A single tryptophan stands out among the leucines, prolines and phenylalanines of the site examined here, a largely nonpolar patch of strands and loops on a toluene monooxygenase protein from Pseudomonadota. The binder was a nanobody, numbered sequentially along its chain. All structures and changes in binding were computed, and none was measured at the bench.

Target sequence: MALFPIIGRFEGDFVPHLCPVDTDDTMPVIAEKVAVHSVARRVPPNPDAQGYEVLVDGEVIAEDRTLGELNLAPLYWVDVRWKRA

Starting nanobody: QVKLEESGGGLVQAGGSLRLSCAASERSFSINPMAWFRQAPGAEREFVAVISWDGDITYYADSVKGRFTISRDNAKVTVYLQMNNLKREDTAVYFCAVLAAPRSGSSSRGYTYWGQGTQVTVSS

Predicted structure:
């Protein structure tokens, strides 16, 4: 359980954000830590969305995976978007 | 073409201090995280420190925590690394990096832009 720096980008926001996260964080927790920098700022809220998706290297990551299981290098790019209905 | 210009490296005795600077050629980088990495001879490039675009969030590698301080001046689009209590293990080429996302809406991955590096040598 350690803080780990990722570069988070929410779909529709062109500003990448430094997001220290916990290696034990699951994908929904990581998604929220990224989203807080973008949603209701450069990205409008989406009341119809059914949550978020987290993508690494273009691949959606299963929600029960933790950050530590991904073995990412520091400052790795992590994308987040609204889950598709 | 993006350019990152590092300066401030040199030879210093153990226990001494140096301050590195890195100026970015693109003003748009004032909204991006900026970071320092280093590479010792025969080793892989390793993360040193990163600072958020507005300066509110910083993160350091365990090996430098408490000794190094990252800061930035967005009016000059410049990131700094204040290095105190230098050790022989800190000897490396130090690289400035900007973590940018140049494509709007395209889903392409972001890019890391690198400087050419500045040598720091700590004599024991």
């Amino acid at each position: 359980m350690a803080l780990f720096p990722i570069i988070g980008r929410f779909e529709g926001d062109f500003v990448p954000h430094l997001c220290p996260v916990d290696t034990d964080d699951t994908m929904p927790v990581i998604a929220e830590k990224v989203a807080v920098h973008s949603v209701a700022r450069r990205v409008p809220p989406n009341p119809d969305a059914q949550g978020y998706e987290v993508l690494v290297d273009g691949e959606v990551i299963a929600e029960d995976r933790t950050l530590g299981e991904l073995n990412l290098a520091p400052l790795y790019w992590v994308d987040v978007r609204w889950k598709r209905a | 073409q993006v350019k990152l210009e590092e300066s401030g490296g040199g030879l210093v005795q153990a226990g001494g201090s140096l301050r590195l600077s890195c100026a970015a050629s693109e003003r748009s980088f004032s909204i991006n995280p900026m970071a320092w990495f280093r590479q010792a001879p025969g080793a892989e490039r390793e993360f040193v420190a990163v600072i958020s675009w507005d300066g509110d969030i910083t993160y350091y590698a365990d090996s430098v925590k408490g000794r190094f301080t990252i800061s930035r001046d967005n009016a000059k689009v410049t990131v700094y690394l204040q290095m105190n209590n230098l050790k022989r293990e800190d000897t490396a080429v130090y690289f400035c990096a900007v973590l940018a996302a140049p494509r709007s809406g395209s889903s392409s991955r972001g890019y890391t832009y690198w400087g050419q590096g500045t040598q720091v040598t700590v004599s024991s």

In the starting model, the binder's CDR1 lay against target Ile7, Phe14 and Pro16, while CDR2 covered target Leu3 to Pro5, Leu18 and Pro20. Framework residues Phe37 and Phe47 met target Leu75, and CDR3 reached across to target Arg9 and Trp77. Each trial made one or more swaps in the parent, the best design up to that point.

In the first trial, Ser108Pro rendered the binder neither more nor less potent in predicted binding. This CDR3 serine had only grazed target Arg9, and proline found no steady partner. The pose shifted, with lost contacts, such as binder Phe37 with target Leu75, apparently offset by new ones, such as binder Tyr59 with the same leucine.

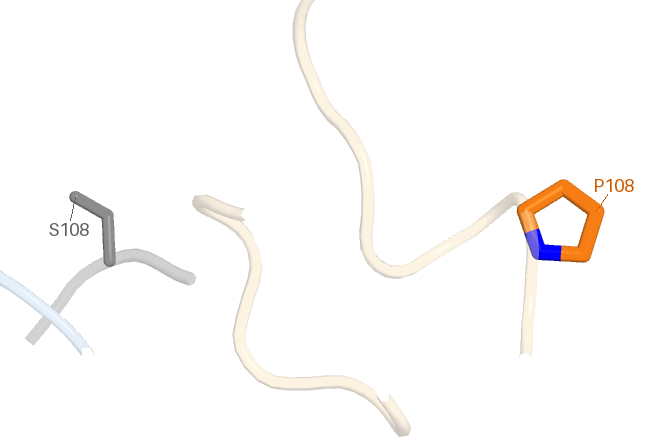
Ser108Pro, with the old binder laid onto the new pose; close-ups show old side chains gray, new ones orange and target residues, where near enough, blue. The close-ups each come from a single predicted structure, whose polar contacts are dashed; some don't hold up in repeat predictions, and the text doesn't count them.

For the Ala101Pro + Ser108Ala + Tyr111Thr variant, computed binding strength persisted. Within CDR3, Pro101 kept target Pro16 but lost Arg9, which instead formed a hydrogen bond with the backbone of binder Ala108. Threonine, like tyrosine, only brushed target Trp77.

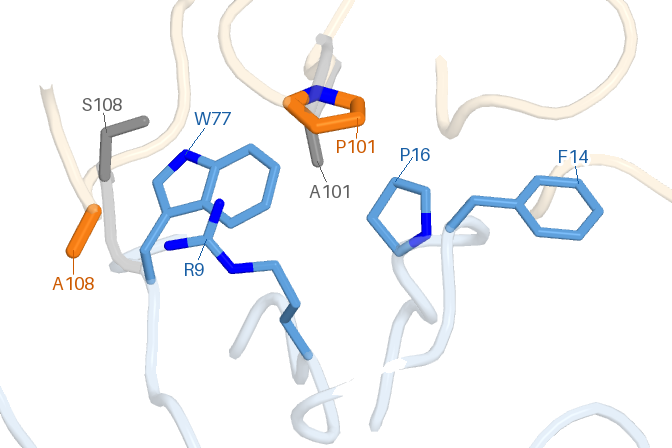
Ala101Pro and Ser108Ala beside target Arg9, Phe14, Pro16 and Trp77.

Ile57Ser + Tyr59Arg + Arg109His was predicted to make a far looser binder, with no reliable pose. In the parent, Ile57 had covered target Leu18 and Pro20, Tyr59 had lain on target Leu3, Phe4 and Pro5 with a hydrogen bond to the Leu3 backbone, and Arg109 had paired with target Asp57. Polar side chains plausibly suited that greasy patch poorly, although the swaps could not be separated.

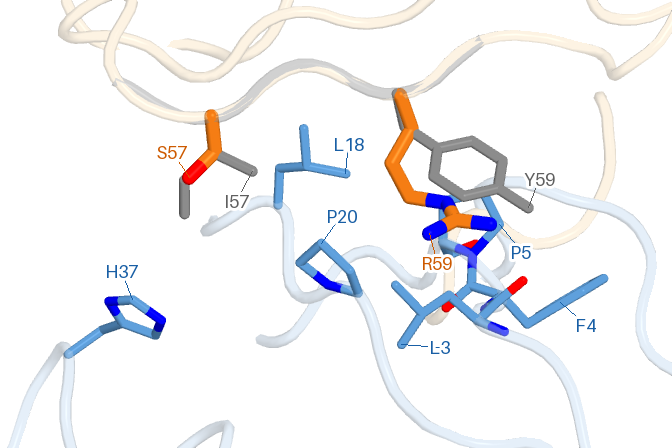
Tyr59Arg and Ile57Ser laid onto the parent's pose, near target Leu3, Pro5, Leu18 and Pro20.

With Pro33Trp + Ile51Tyr present, the modelled hold loosened sharply and no dependable pose emerged. Pro33 of CDR1 had nestled against target Ile7 and Pro16, whereas Ile51 of CDR2 had scarcely reached target Leu18. Either large ring might have been too bulky for its position.

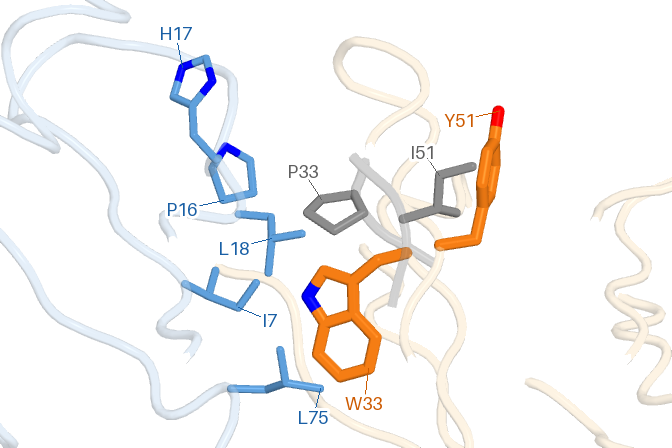
Pro33Trp and Ile51Tyr with target Ile7, Pro16, His17, Leu18 and Leu75.

Judged against the parent, Pro33Thr + Tyr59Trp + Leu99Ser conferred greatly diminished predicted binding. The complex could not be placed with confidence. Three contact residues had changed at once, including Leu99 of CDR3, which had rested on target Ile7, Leu75 and Trp77, a nonpolar cluster that a small, polar serine would be expected to cover badly.

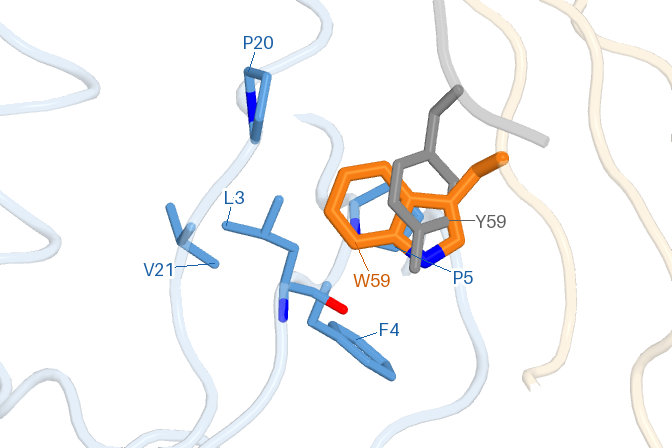
Tyr59Trp with target Leu3, Phe4, Pro5, Pro20 and Val21.

Tyr59Glu alone rendered the binder far less potent in the prediction, leaving no credible pose. The ring that had covered target Leu3, Phe4 and Pro5 gave way to a carboxylate, which was probably costly to strip of water against such a hydrophobic surface.

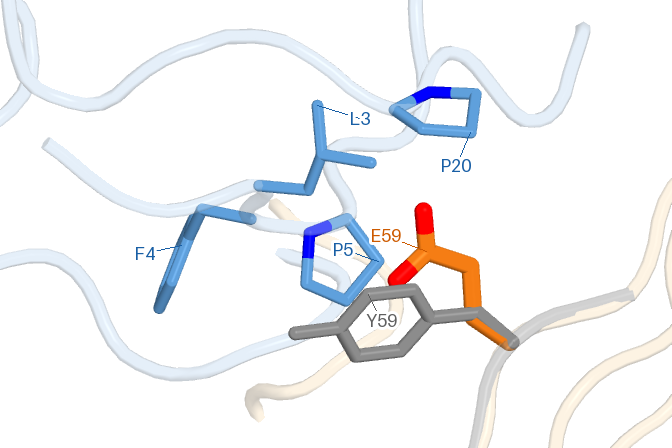
Tyr59Glu laid onto the parent's pose, by target Leu3, Phe4, Pro5 and Pro20.

For the Ala100Lys + Gly110Trp + Tyr111Met variant, predicted binding strength shrank, and the pose became uncertain. All three original CDR3 residues had merely skirted target Trp77, with Ala100 also near target Pro16. Added bulk at 100 or 110 may have disturbed the loop, but such faint contacts did not establish a cause.

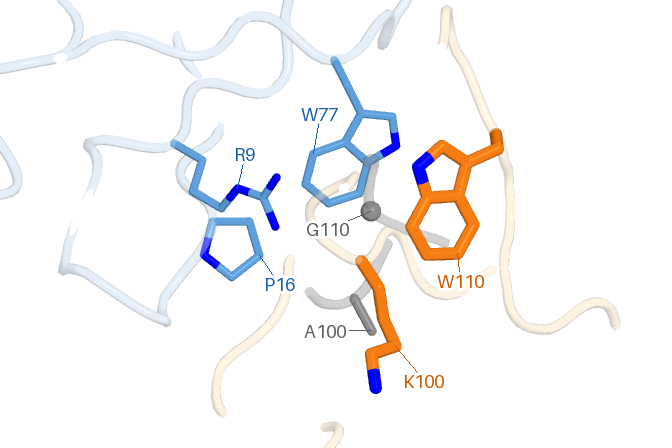
Gly110Trp and Ala100Lys laid onto the parent's pose, near target Arg9, Pro16 and Trp77.

Tyr111Ile made the modelled binder neither tighter nor looser. Both side chains made only glancing contact with target Trp77, suggesting that the tyrosine ring had contributed little.

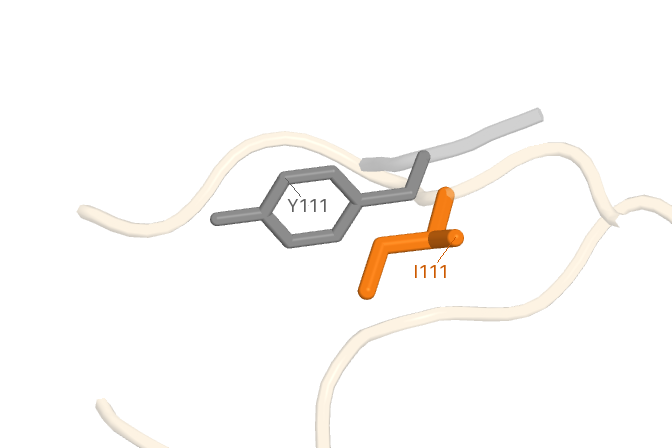
Tyr111Ile, with no target residue close enough to be drawn.

With Leu99Phe present, the predicted hold tightened, and this variant became the parent. Phenylalanine met the same target residues as leucine, Ile7, Leu75 and Trp77, and its broad aromatic face probably covered them more fully. Binder Thr112 also gained a hydrogen bond to target Trp77, and binder Ala101 moved from target Pro16 to Phe14. The salt bridge from binder Arg109 to target Asp57 disappeared, so it was evidently dispensable.

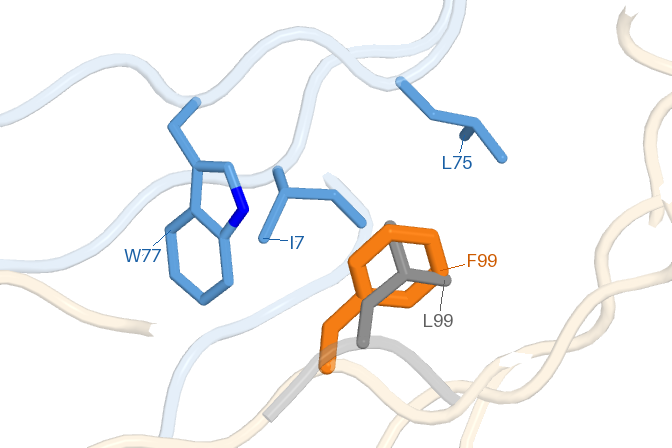
Leu99Phe among target Ile7, Leu75 and Trp77.

Against this new parent, Thr112Leu conferred much poorer computed binding. Leucine, lacking a hydroxyl, could not keep the hydrogen bond to target Trp77 and made no lasting contact in its place. Binder Ser108 also lost its backbone bond to target Arg9, and binder Phe47 left target Pro74, which suggested that the threonine had helped to seat the wider interface.

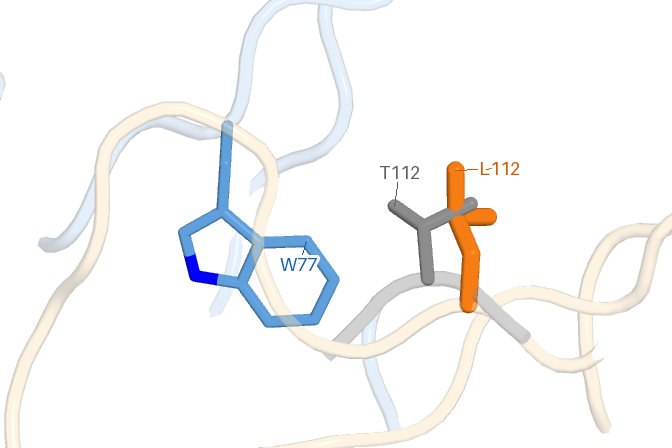
Thr112Leu beside target Trp77.

Pro33Tyr + Tyr59Trp + Phe99Met rendered the binder far less potent in the model. Tyr33 lost target Pro16 but bonded to the Leu18 backbone, and Trp59 spread onto target Phe4 and Pro20. Met99, however, kept only target Trp77, and binder Ile57 came away from target Leu18 and Pro20. The larger rings may have displaced their neighbours just as position 99 gave up target Ile7 and Leu75.

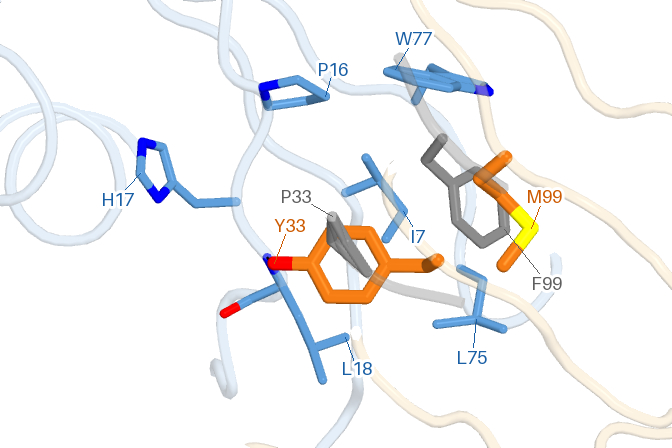
Pro33Tyr and Phe99Met with target Ile7, Pro16, His17, Leu18, Leu75 and Trp77.

For the Asn32Asp + Gly55Ser + Ala101Val variant, predicted binding strength grew, and all three swaps were carried forward. Val101 added target Pro16 to the alanine's contacts with Arg9 and Phe14, and binder Ile31 regained target Phe14. Position 32 still only grazed target Pro16, and position 55 had no steady partner. Fuller packing by the branched valine was a plausible explanation, though it was never tested alone.

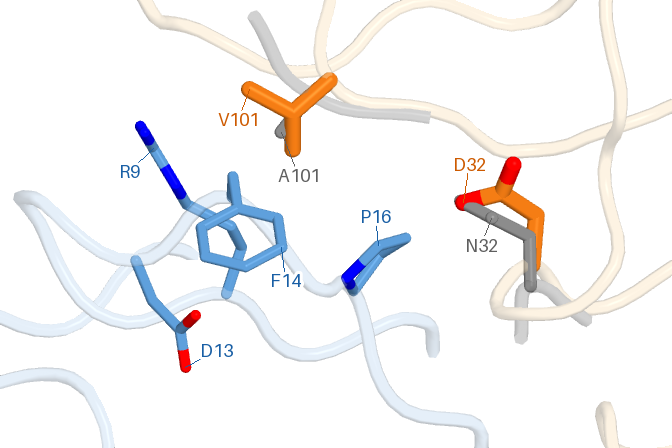
Ala101Val and Asn32Asp near target Arg9, Asp13, Phe14 and Pro16.

Val101Trp + Tyr111Trp was predicted to make a much looser binder, without a trustworthy pose. Valine had fitted among target Arg9, Phe14 and Pro16, where an indole might not find room, but the swap at 111, on the fringe of target Trp77, could equally have been responsible.

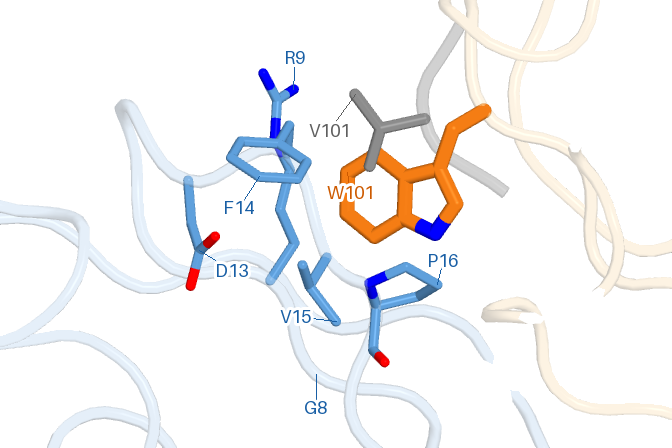
Val101Trp with target Arg9 and the stretch from Asp13 to Pro16.

With only Tyr111Trp present, the computed hold loosened severely and the pose was again unresolved. This swap could therefore account for the preceding loss, leaving Trp101 unjudged. The tyrosine's slight contact with target Trp77 explained little, but since isoleucine had been tolerated in an earlier parent, excess bulk was a reasonable inference.

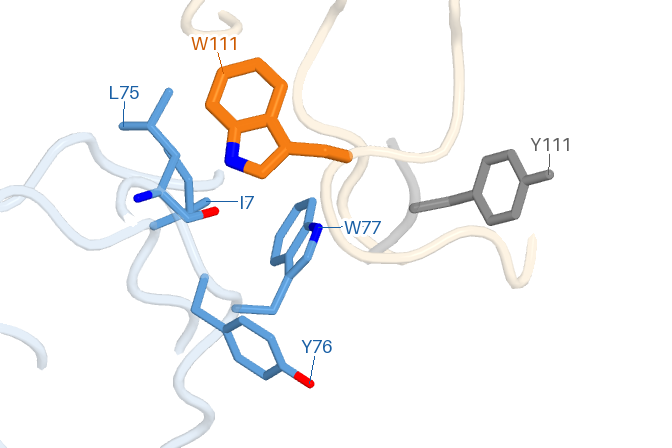
Tyr111Trp laid onto the parent's pose, near target Ile7, Leu75, Tyr76 and Trp77.

Judged against the parent, Asp32Glu conferred no appreciable change in predicted binding. The longer acid kept the same charge and the same marginal contact with target Pro16.

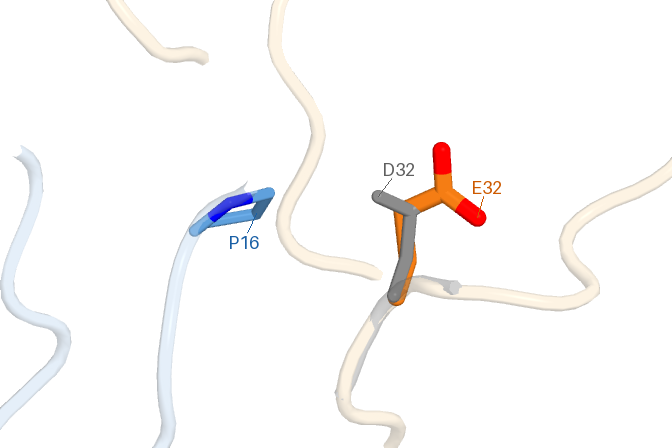
Asp32Glu beside target Pro16.

Gly110Ser rendered the binder less potent in the prediction. Serine packed against target Trp77, which glycine had hardly reached, so the contacts did not explain the decline.

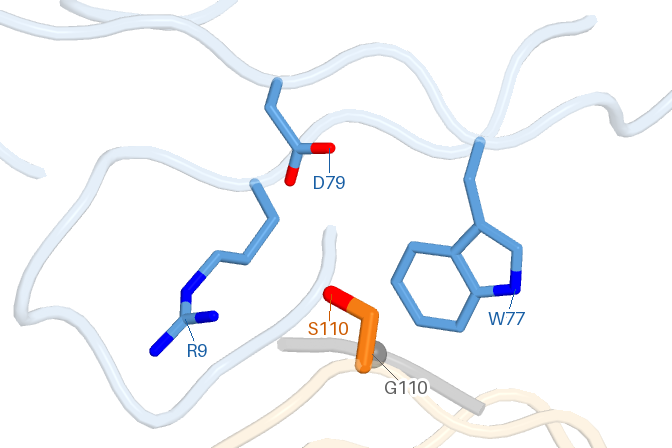
Gly110Ser with target Arg9, Trp77 and Asp79.

For the Pro102Glu + Ser108Asp variant, modelled binding strength grew, and it became the parent. Asp108 retained the backbone hydrogen bond to target Arg9 and added a salt bridge to it, while position 102 remained without a steady contact. Pairing the arginine's positive charge was the likelier source of the gain, although an indirect effect of removing proline from CDR3 could not be excluded.

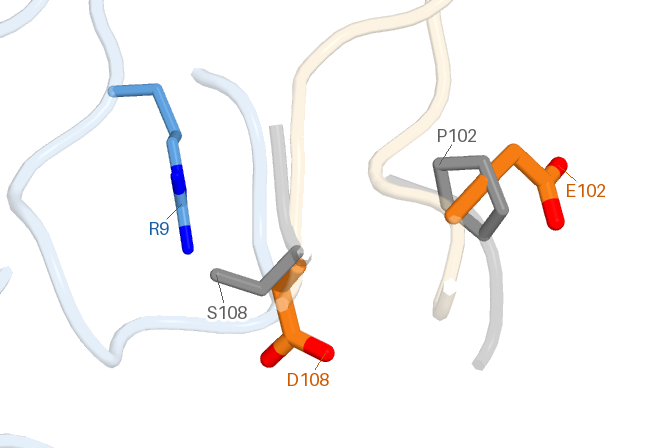
Ser108Asp and Pro102Glu with target Arg9.

Pro33Val + Tyr59Leu + Gly110Lys left the predicted binder neither tighter nor looser, and the parent was retained. Val33 exchanged target Pro16 for His17 while keeping Ile7 and Leu18. Leu59 lost the hydrogen bond to target Leu3 but still covered Leu3 and Pro5, and reached Pro20. Lys110 lay on target Trp77 and formed a salt bridge with Asp79, while binder Asp108 lost its backbone bond to target Arg9. Gains and losses may have cancelled.

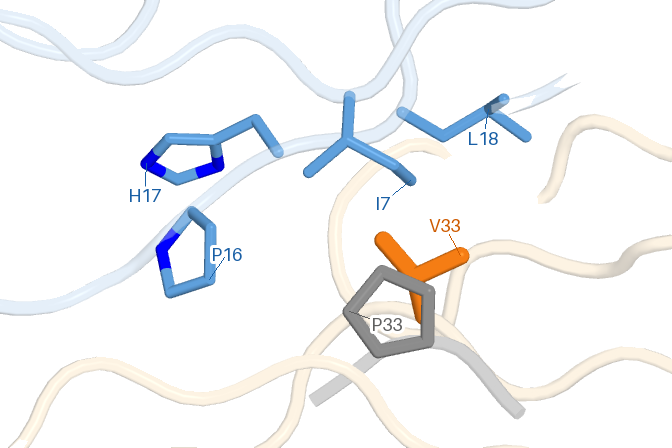
Pro33Val with target Ile7, Pro16, His17 and Leu18.

The best design overall carried Asn32Asp + Gly55Ser + Leu99Phe + Ala101Val + Pro102Glu + Ser108Asp. It was predicted to bind far better than the starting nanobody, with a confidently modelled interface.

Final nanobody: QVKLEESGGGLVQAGGSLRLSCAASERSFSIDPMAWFRQAPGAEREFVAVISWDSDITYYADSVKGRFTISRDNAKVTVYLQMNNLKREDTAVYFCAVFAVERSGSSDRGYTYWGQGTQVTVSS

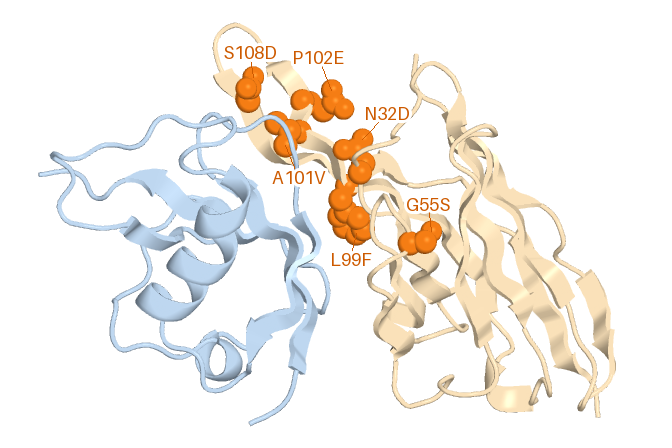
The final complex, with the target pale blue, the binder pale orange and side chains that differ from the start as orange spheres.

Taken together, the predictions favored a hydrophobic core with polar anchors in CDR3. At the centre, they preferred phenylalanine at binder position 99 against target Ile7, Leu75 and Trp77, supported by binder Phe37, Phe47 and Val50 around Leu75. Target Leu3 and Pro5 were suited by tyrosine at binder position 59, or by leucine in one combination, and target Leu18 by isoleucine at 57. The better models placed compact nonpolar residues at binder positions 33 and 101, around target Pro16. The favored anchors were threonine at 112, hydrogen bonded to target Trp77, and aspartate at 108, paired with target Arg9, although the aspartate, like Val101, was never tested alone. The predictions argued most directly against glutamate at 59, leucine at 112, tryptophan at 111 and, less strongly, serine at 110. Large aromatics at 33 and tryptophan at 59 also warranted caution, having appeared only in combinations predicted to bind far more weakly.